Mutational analysis of a nanobody designed against a bacterial patatin family protein

The target was a bacterial patatin family protein, possibly a single domain of it. The site comprised several strands, their adjoining loops and flanking helices, and presented both charged and aromatic side chains. All structures and binding outcomes were computed, and none was measured experimentally.

Target sequence: MNKVGLVLEGGGMRGLYTGGVLDFFLDKGLLFQDIIGVSAGACNAVSYISRQRGRNFKVNTDYVGDKRYLSFEGMIKRGSIFGMDFLFEEIPDKLVPFDYETYYNSNMHLTIVVTNCETGEPEYLDGGHKSLVNRYLRASSSIPMFAPIVEIEGKKYLDGGTADSIPIQFSKERGNTKQIVVVTRNEGY

Starting nanobody (VHH, 121 residues): QVQLQESGGGLVQAGGSLRLSCTYSGQDLSNVAMGWFRQAPGKERETVATISGYNGRAQYADAVKGRFTISRDNAKDTVYLEMNSLKPEDTAVYYCASGRGTWRPKSFSNWGQGTQVTVSS

Co-folded model of the target and the binder:
Amino acid sequence: MNKVGLVLEGGGMRGLYTGGVLDFFLDKGLLFQDIIGVSAGACNAVSYISRQRGRNFKVNTDYVGDKRYLSFEGMIKRGSIFGMDFLFEEIPDKLVPFDYETYYNSNMHLTIVVTNCETGEPEYLDGGHKSLVNRYLRASSSIPMFAPIVEIEGKKYLDGGTADSIPIQFSKERGNTKQIVVVTRNEGY
Amino acid sequence: QVQLQESGGGLVQAGGSLRLSCTYSGQDLSNVAMGWFRQAPGKERETVATISGYNGRAQYADAVKGRFTISRDNAKDTVYLEMNSLKPEDTAVYYCASGRGTWRPKSFSNWGQGTQVTVSS
């Protein structure tokens, strides 16, 4: 039996390409069971797992001009150019509701990649933690110099792309014999 | 504070079976990832099997696939490792762990003391 790992690179602040690819997978009924996401890739994955076609597009485009989402004023007030509370609390809870029930009842497993600030090594977080998944997504997306580090249970984390931007080796270690990799870098990487 | 206690280790002949148990207390871990890890003398701790915080989805190292089964009984606050067709290479201290992570030992934060499994040829 071939096991396929879906590997989603972070790269790019909006992640529109990855969101479109995942919506296409939903349209075709392609439901990958083992998903490893980094930064924006992990954020896009949660809508795919919750089966909310089109949600990634709304999250990535409807608020791009909103000061709560991205602003220099936010860097002064919050220590972050990105509005992390807006992105990971207001949007999923109010503005573009996230279907937590469908997500947690899914047969699809998400691994969220972060970088441990103390060791510089990657850590692979279980996206099934019902109380912490949004905090894991926040940590995975906390790009150095653009967003603050995130502390979770005594450990300090930042964006997973620093330590493992395309976690193919992790996918292989879990027994996936094939990998589908969605990259967001410019050509020539 | 989470406490993890392994049991069920011992000496067994090659081809034999053992069932390891890991009881936990101090927190509800029903939706938290757990796993079994092992460390042979002079070697790094390695992953044997993990079980997700989702619907109990399990993943196995290639070396144990088809021989070992991880399972969880939330009513008893216990995670099991059923080990069949044991080989001398399976000799190690076996650790139970829980935490935020999956698969790699460094991604888990709470560890038991370990139980010795020795497989004689």
């Amino acid at each position: 039996m071939n096991k396929v790992g879906l590997v989603l690179e972070g790269g790019g602040m909006r992640g529109l390409y990855t969101g479109g690819v995942l919506d296409f997978f939903l349209d075709k009924g392609l439901l990958f069971q083992d998903i490893i996401g980094v930064s924006a890739g992990a954020c896009n994955a949660v809508s795919y797992i919750s089966r909310q076609r089109g949600r990634n597009f709304k999250v990535n485009t409807d608020y791009v001009g909103d000061k709560r989402y991205l602003s220099f004023e936010g860097m002064i007030k919050r220590g972050s150019i990105f509005g992390m509370d807006f992105l990971f609390e207001e949007i999923p809870d109010k503005l573009v509701p996230f279907d937590y029930e469908t997500y947690y009842n899914s047969n699809m497993h998400l691994t969220i990649v972060v970088t441990n600030c103390e060791t510089g090594e990657p850590e692979y977080l279980d996206g099934g933690h019902k109380s912490l998944v949004n905090r894991y997504l926040r940590a995975s997306s906390s790009i150095p110099m653009f967003a603050p580090i995130v502390e979770i249970e005594g450990k300090k984390y930042l964006d997973g792309g620093t330590a493992d931007s395309i976690p193919i080796q992790f996918s292989k270690e879990r027994g996936n014999t094939k990998q589908i990799v969605v990259v967001t870098r410019n050509e020539g990487y | 504070q989470v406490q993890l206690q392994e049991s069920g280790g011992g000496l067994v002949q090659a081809g034999g079976s053992l069932r390891l148990s890991c009881t936990y207390s101090g927190q509800d871990l029903s939706n938290v990832a757990m796993g079994w890890f092992r460390q042979a003398p002079g070697k790094e701790r390695e992953t044997v099997a993990t079980i997700s915080g989702y619907n109990g989805r399990a993943q196995y190292a290639d070396a144990v696939k088809g021989r070992f089964t991880i399972s969880r009984d939330n009513a008893k606050d216990t995670v099991y490792l059923e080990m069949n067709s044991l080989k001398p290479e399976d000799t190690a201290v076996y650790y139970c762990a829980s935490g935020r992570g999956t698969w790699r030992p460094k991604s888990f934060s709470n560890w038991g003391q370990g139980t010795q499994v020795t497989v004689s040829s």

Residues were numbered sequentially along each chain rather than by an antibody scheme. All mutations were in the binder, whose three variable loops are termed CDR1, CDR2 and CDR3. Each variant was made from, and compared with, the best design so far.

(1) Mutating Thr102 to Met in CDR3 gave a far poorer predicted binder. Threonine had packed against target Thr111 and Tyr124, paired with the Tyr124 backbone and hydrogen-bonded to Arg174. The variant could not be placed reliably on the target, possibly because the longer side chain did not fit.

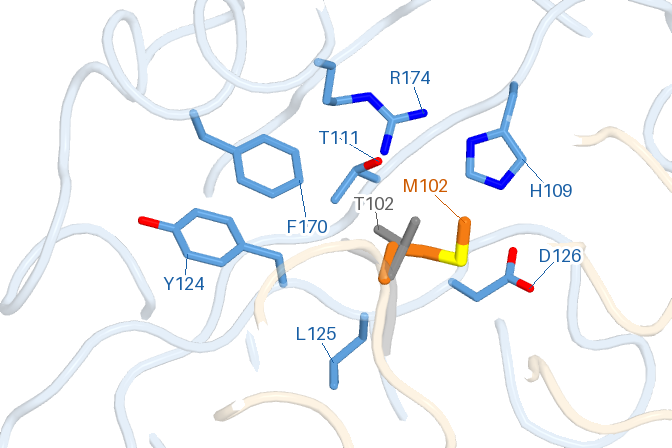
Thr102 to Met near target Thr111, Tyr124 and Arg174, with the old side chain gray, the new one orange and target residues blue. Only one of the repeated predictions is pictured each time, with dashes for its possible hydrogen bonds; some don't hold up in repeat predictions, and the text doesn't count them.

(2) Ser109 to Asp in CDR3 produced a better predicted binder and was carried forward. Serine had made no steady contact, whereas aspartate just reached target Lys155, suggesting a benefit from charge attraction. Binder Arg57 also gained packing against target His109.

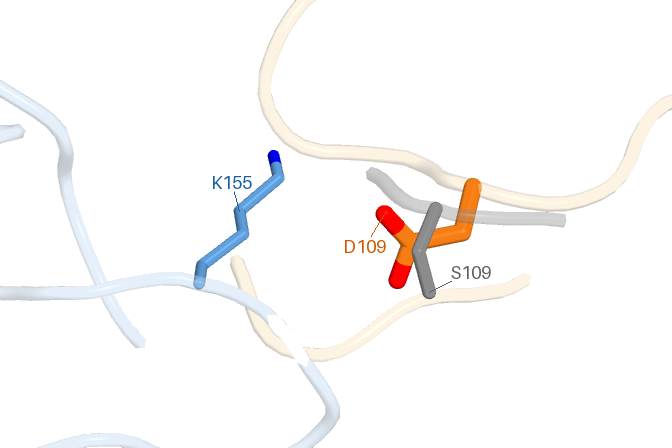
Ser109 to Asp beside target Lys155.

(3) With Arg57 to Phe in CDR2, the nanobody became a better predicted binder, and the mutation was kept. Arginine had lain against target Gln33, Met108 and His109 and hydrogen-bonded to the Asn107 backbone. Phenylalanine packed against all of these, and binder Asn55 gained a hydrogen bond to the target Met108 backbone. This patch appeared to suit an uncharged packing surface.

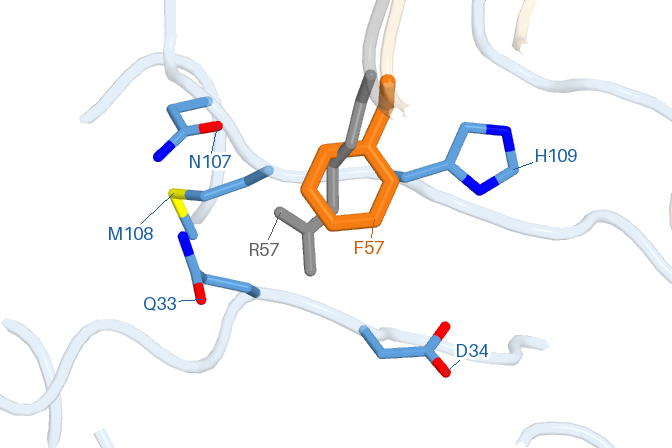
Arg57 to Phe with target Gln33, Asn107, Met108 and His109.

(4) Phe57 to Tyr in CDR2 yielded a comparable predicted binder and was not retained. The ring met the same target residues, and the added hydroxyl formed no evident hydrogen bond.

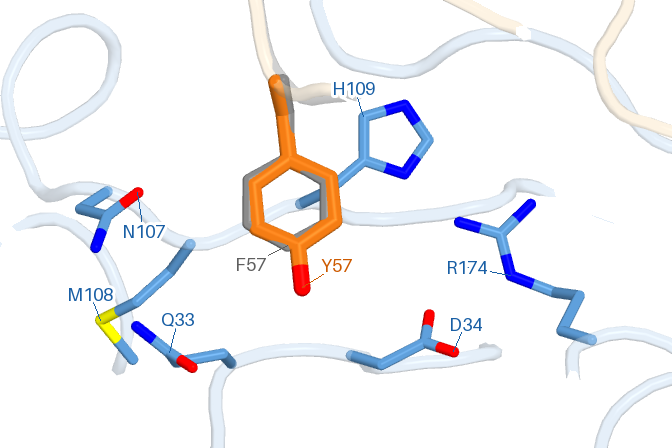
Phe57 to Tyr with target Gln33, Asn107, Met108 and His109.

(5) The CDR2 variant Gly53 to Val was a poorer predicted binder. Valine kept the backbone hydrogen bond to target Asp126 and added packing against Gly128 and His129, but binder Tyr54 lost its backbone pairing with target Gly128. The added bulk may have displaced the loop.

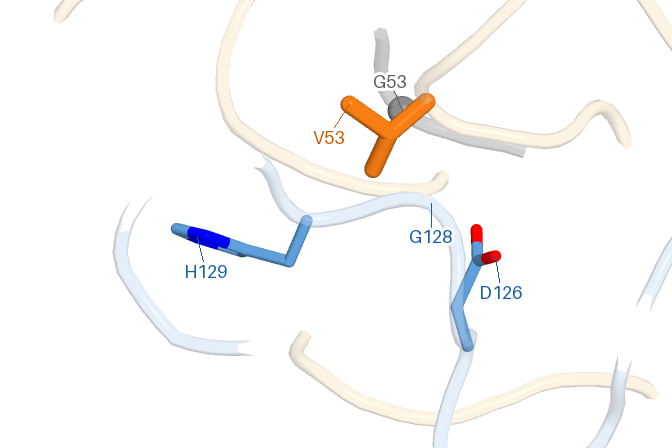
Gly53 to Val near target Asp126, Gly128 and His129.

(6) Gly101 to Ile in CDR3 resulted in a poorer predicted binder. Glycine had only grazed target Tyr124, Leu125 and Asp126, whereas isoleucine rested against Glu123 and Leu125. However, binder Arg100 lost hydrogen bonds to the target Ile152 and Glu153 backbones, and binder Thr102 lost packing against target Thr111, suggesting that isoleucine shifted its neighbors.

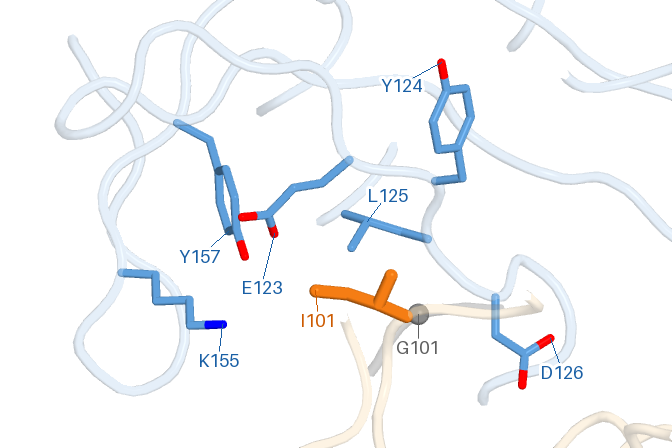
Gly101 to Ile near target Glu123, Tyr124, Leu125 and Asp126.

(7) Together, Asn55 to Phe in CDR2 and Ser107 to Ile in CDR3 made a much poorer predicted binder. Asparagine had hydrogen-bonded to the target Met108 backbone, and serine had lightly touched target Tyr124. No dependable bound structure emerged. A phenylalanine side chain could not have supplied that bond, but neither mutation was tested alone.

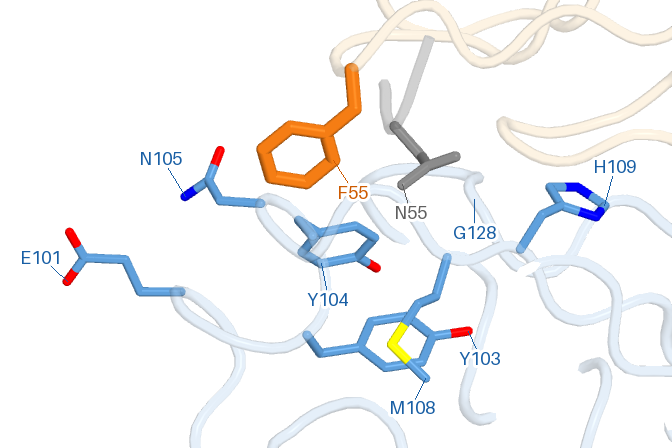
Asn55 to Phe, laid onto the earlier design's pose, near target Tyr104, Met108 and Gly128.

(8) Combining Ser52 to Thr with Phe57 to Leu in CDR2 gave a far poorer predicted binder. Position 52 exchanged its hydrogen bond to target Asp126 for packing against His109, and leucine retained only His109 among the ring's former partners. Binder Asn55 also lost its bond to the target Met108 backbone. The two contributions could not be separated.

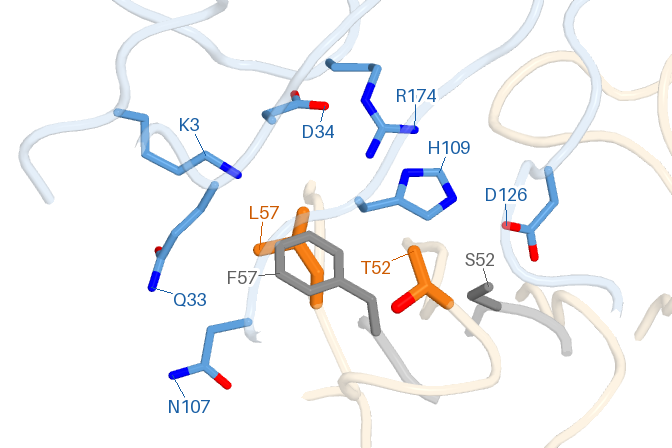
Ser52 to Thr and Phe57 to Leu with target Gln33, His109 and Asp126.

(9) Trp103 to Ile in CDR3 left the nanobody a poorer predicted binder. Isoleucine still contacted target Phe170, Glu173 and Arg174 but lacked tryptophan's hydrogen bond to the Glu173 backbone. Binder Arg100 also lost interactions with target Leu125, Ile152 and Glu153, so the large ring may have helped position the loop.

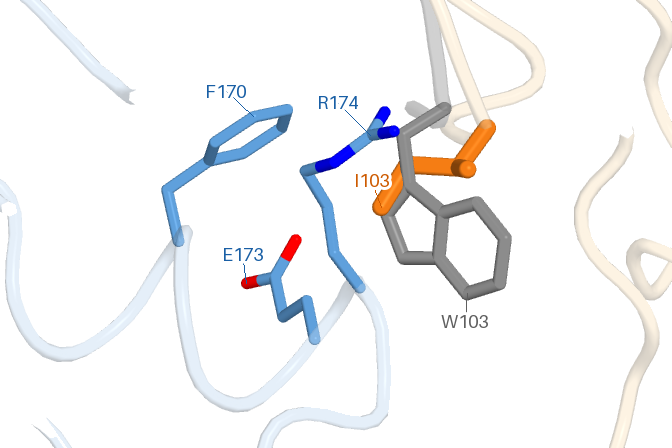
Trp103 to Ile with target Phe170, Glu173 and Arg174.

(10) After Asn31 to Tyr in CDR1, the design was neither a better nor a poorer predicted binder. Tyrosine turned a marginal contact with target His129 and Lys130 into packing, without evident benefit, and was not kept.

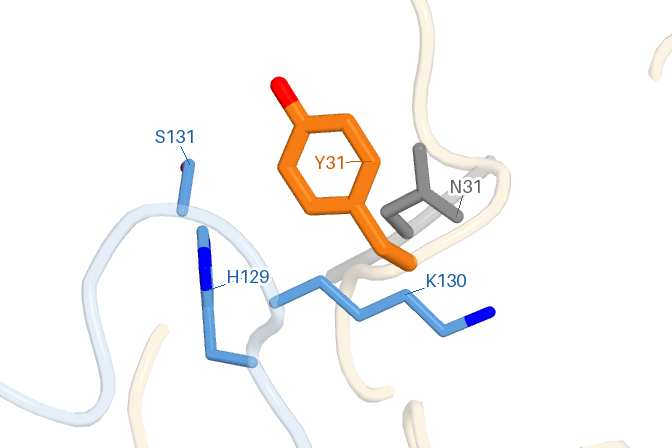
Asn31 to Tyr beside target His129, Lys130 and Ser131.

(11) Gly53 to Asp in CDR2 produced a poorer predicted binder. A hydrogen bond to the target Lys130 backbone replaced the one to Asp126, while binder Asn55 and Arg100 lost bonds to target Met108 and Ile152, respectively. Repulsion from target Asp126 may have contributed, but the valine result suggested a broader need for glycine's small size or flexibility.

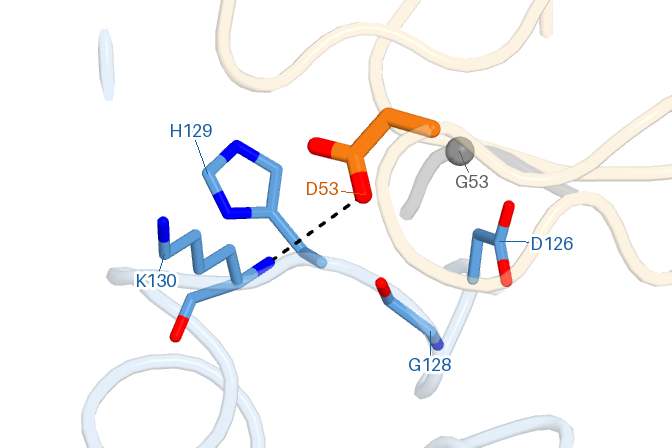
Gly53 to Asp near target Asp126, Gly128, His129 and Lys130.

(12) Together, Asn31 to Asp in CDR1 and Ser107 to Asp in CDR3 made a better predicted binder, and both were carried forward. Both original residues had made only glancing contacts. Asp31 packed against target His129 and Lys130 and bonded to His129 through its own backbone, while Asp107 lay near the like-charged target Glu123. Binder Thr102 gained a hydrogen bond to the target Tyr124 backbone and packing against Leu125 and Asp126, although binder Trp103 and Arg104 lost interactions with target Glu173. An acid near Lys130 was plausibly favorable, but neither mutation could be credited alone.

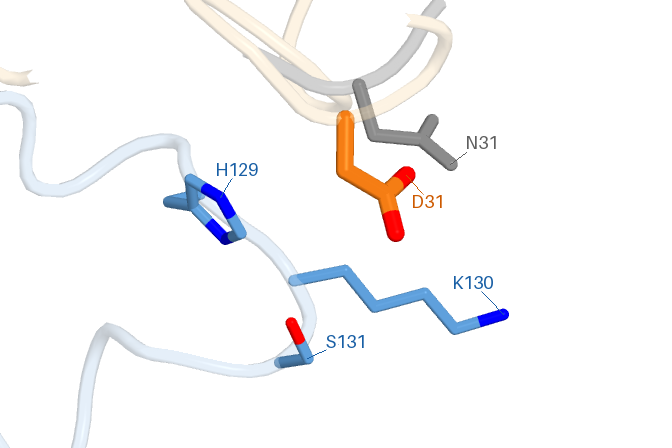
Asn31 to Asp beside target His129, Lys130 and Ser131.

(13) The CDR2 pair Ser52 to His and Phe57 to His yielded a poorer predicted binder. His52 packed against and hydrogen-bonded to target His109 and Asp126, but His57 only brushed target Asn107 and His109. Among other rearrangements, binder Asn55 lost its interactions with target Gly128. Lost packing may have outweighed the new bonds, though the mutations were not isolated.

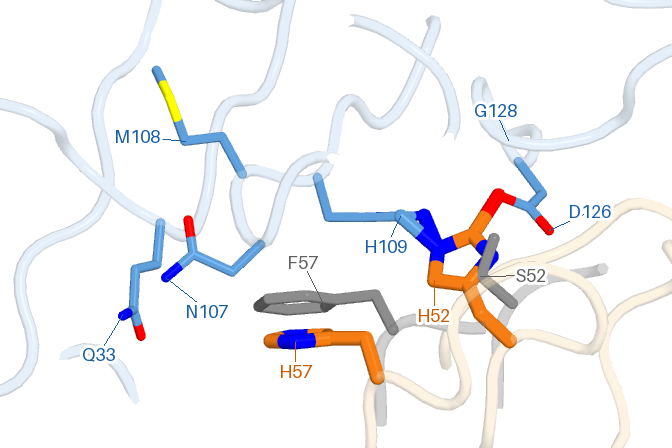
Ser52 to His and Phe57 to His with target Asn107, His109 and Asp126.

(14) Changing Ala33 to Ile in CDR1 gave a much poorer predicted binder. Contact with target Asp126 persisted, but binder Gly53 lost its bond to that residue, and binder Tyr54 and Asn55 lost backbone pairing with target Gly128. The larger side chain probably pushed CDR2 out of position.

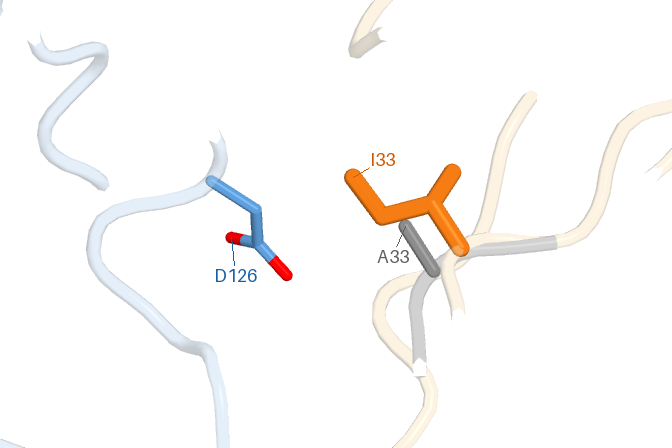
Ala33 to Ile beside target Asp126.

(15) The CDR2 variant Phe57 to Ile was a similar predicted binder and was not adopted. Isoleucine kept the packing against target Asn107, Met108 and His109, though not Gln33, suggesting that a ring was dispensable. Several nearby hydrogen bonds, including that from binder Ser52 to target Asp126, disappeared without evident net cost.

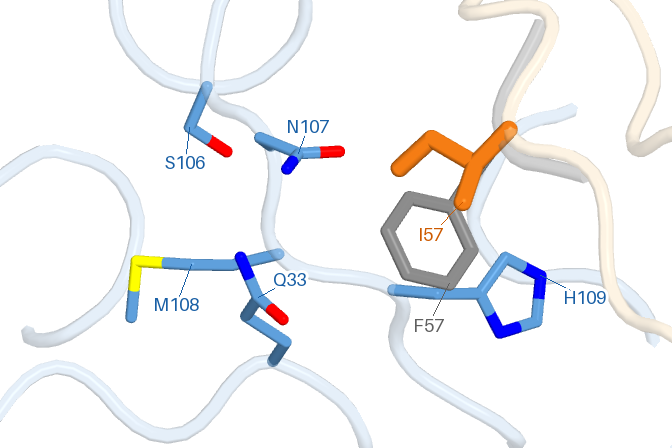
Phe57 to Ile with target Gln33, Asn107, Met108 and His109.

(16) Ala33 to Asn in CDR1 resulted in a far poorer predicted binder. Asparagine hydrogen-bonded to target Asp126, but binder Gly53, Tyr54 and Asn55 lost bonds to target Asp126, Gly128 and Tyr104, respectively. Since polar and nonpolar replacements both disturbed CDR2, size was the likely cause.

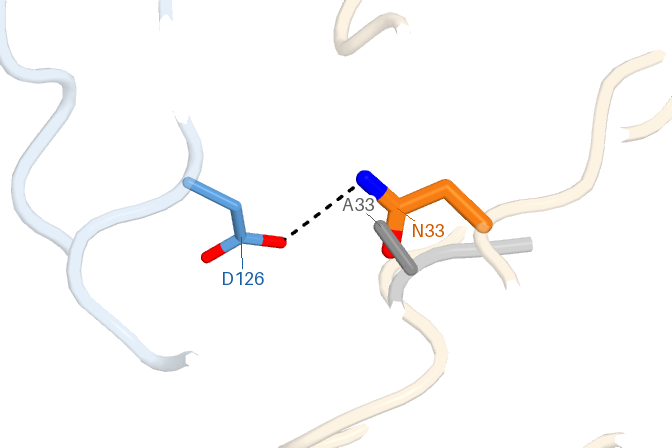
Ala33 to Asn beside target Asp126.

(17) With Thr102 to Ile in CDR3, the nanobody remained a comparable predicted binder, and threonine was retained. Isoleucine preserved backbone pairing with target Tyr124 and packing against His109, Thr111 and Asp126. The hydroxyl's bond to the Tyr124 backbone was lost, while binder Asp107 gained one. Given the methionine result, a compact, branched shape seemed more important than the hydroxyl.

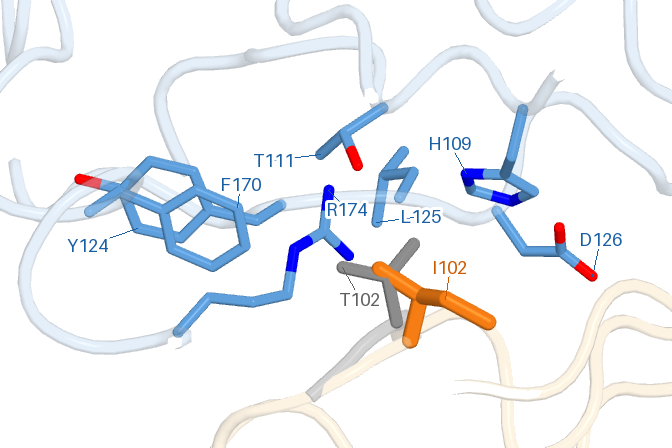
Thr102 to Ile with target His109, Thr111, Tyr124 and Asp126.

The best design overall was variant 12, which carried Asn31 to Asp, Arg57 to Phe, Ser107 to Asp and Ser109 to Asp. It was a far better predicted binder than the starting nanobody, and its interface was modelled with confidence.

Final sequence: QVQLQESGGGLVQAGGSLRLSCTYSGQDLSDVAMGWFRQAPGKERETVATISGYNGFAQYADAVKGRFTISRDNAKDTVYLEMNSLKPEDTAVYYCASGRGTWRPKDFDNWGQGTQVTVSS

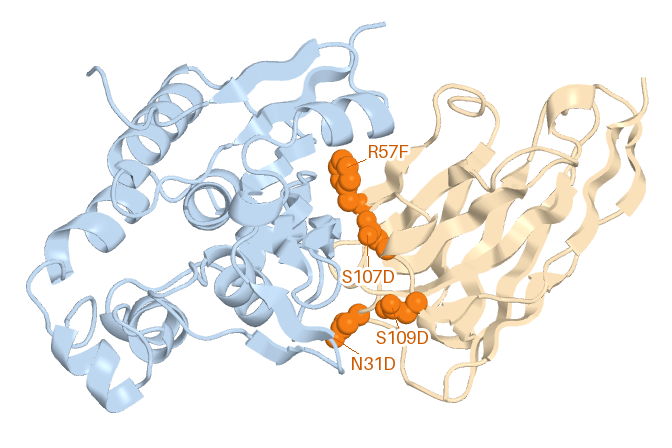
The final complex, with the target pale blue, the binder pale orange and side chains differing from the start as orange spheres.

The predictions favored a binder whose CDR2 and CDR3 backbones hydrogen-bonded along the target from Tyr124 to Gly128, apparently helped by small binder residues at Ala33, Gly53 and Gly101. Around this core, they favored an uncharged packing residue at binder position 57 (Phe, Tyr or Ile), a branched one at 102 (Thr or Ile), and Trp103 against target Phe170 and Arg174. Acidic residues were preferred at binder position 109, which ultimately formed a salt bridge with target Lys155, and at 31 and 107 as a pair. Ser52 and Asn55 were best retained, although each was changed only in combination. The predictions disfavored methionine at 102 and added bulk at 33, 53 or 101, where larger side chains came at the expense of neighboring hydrogen bonds.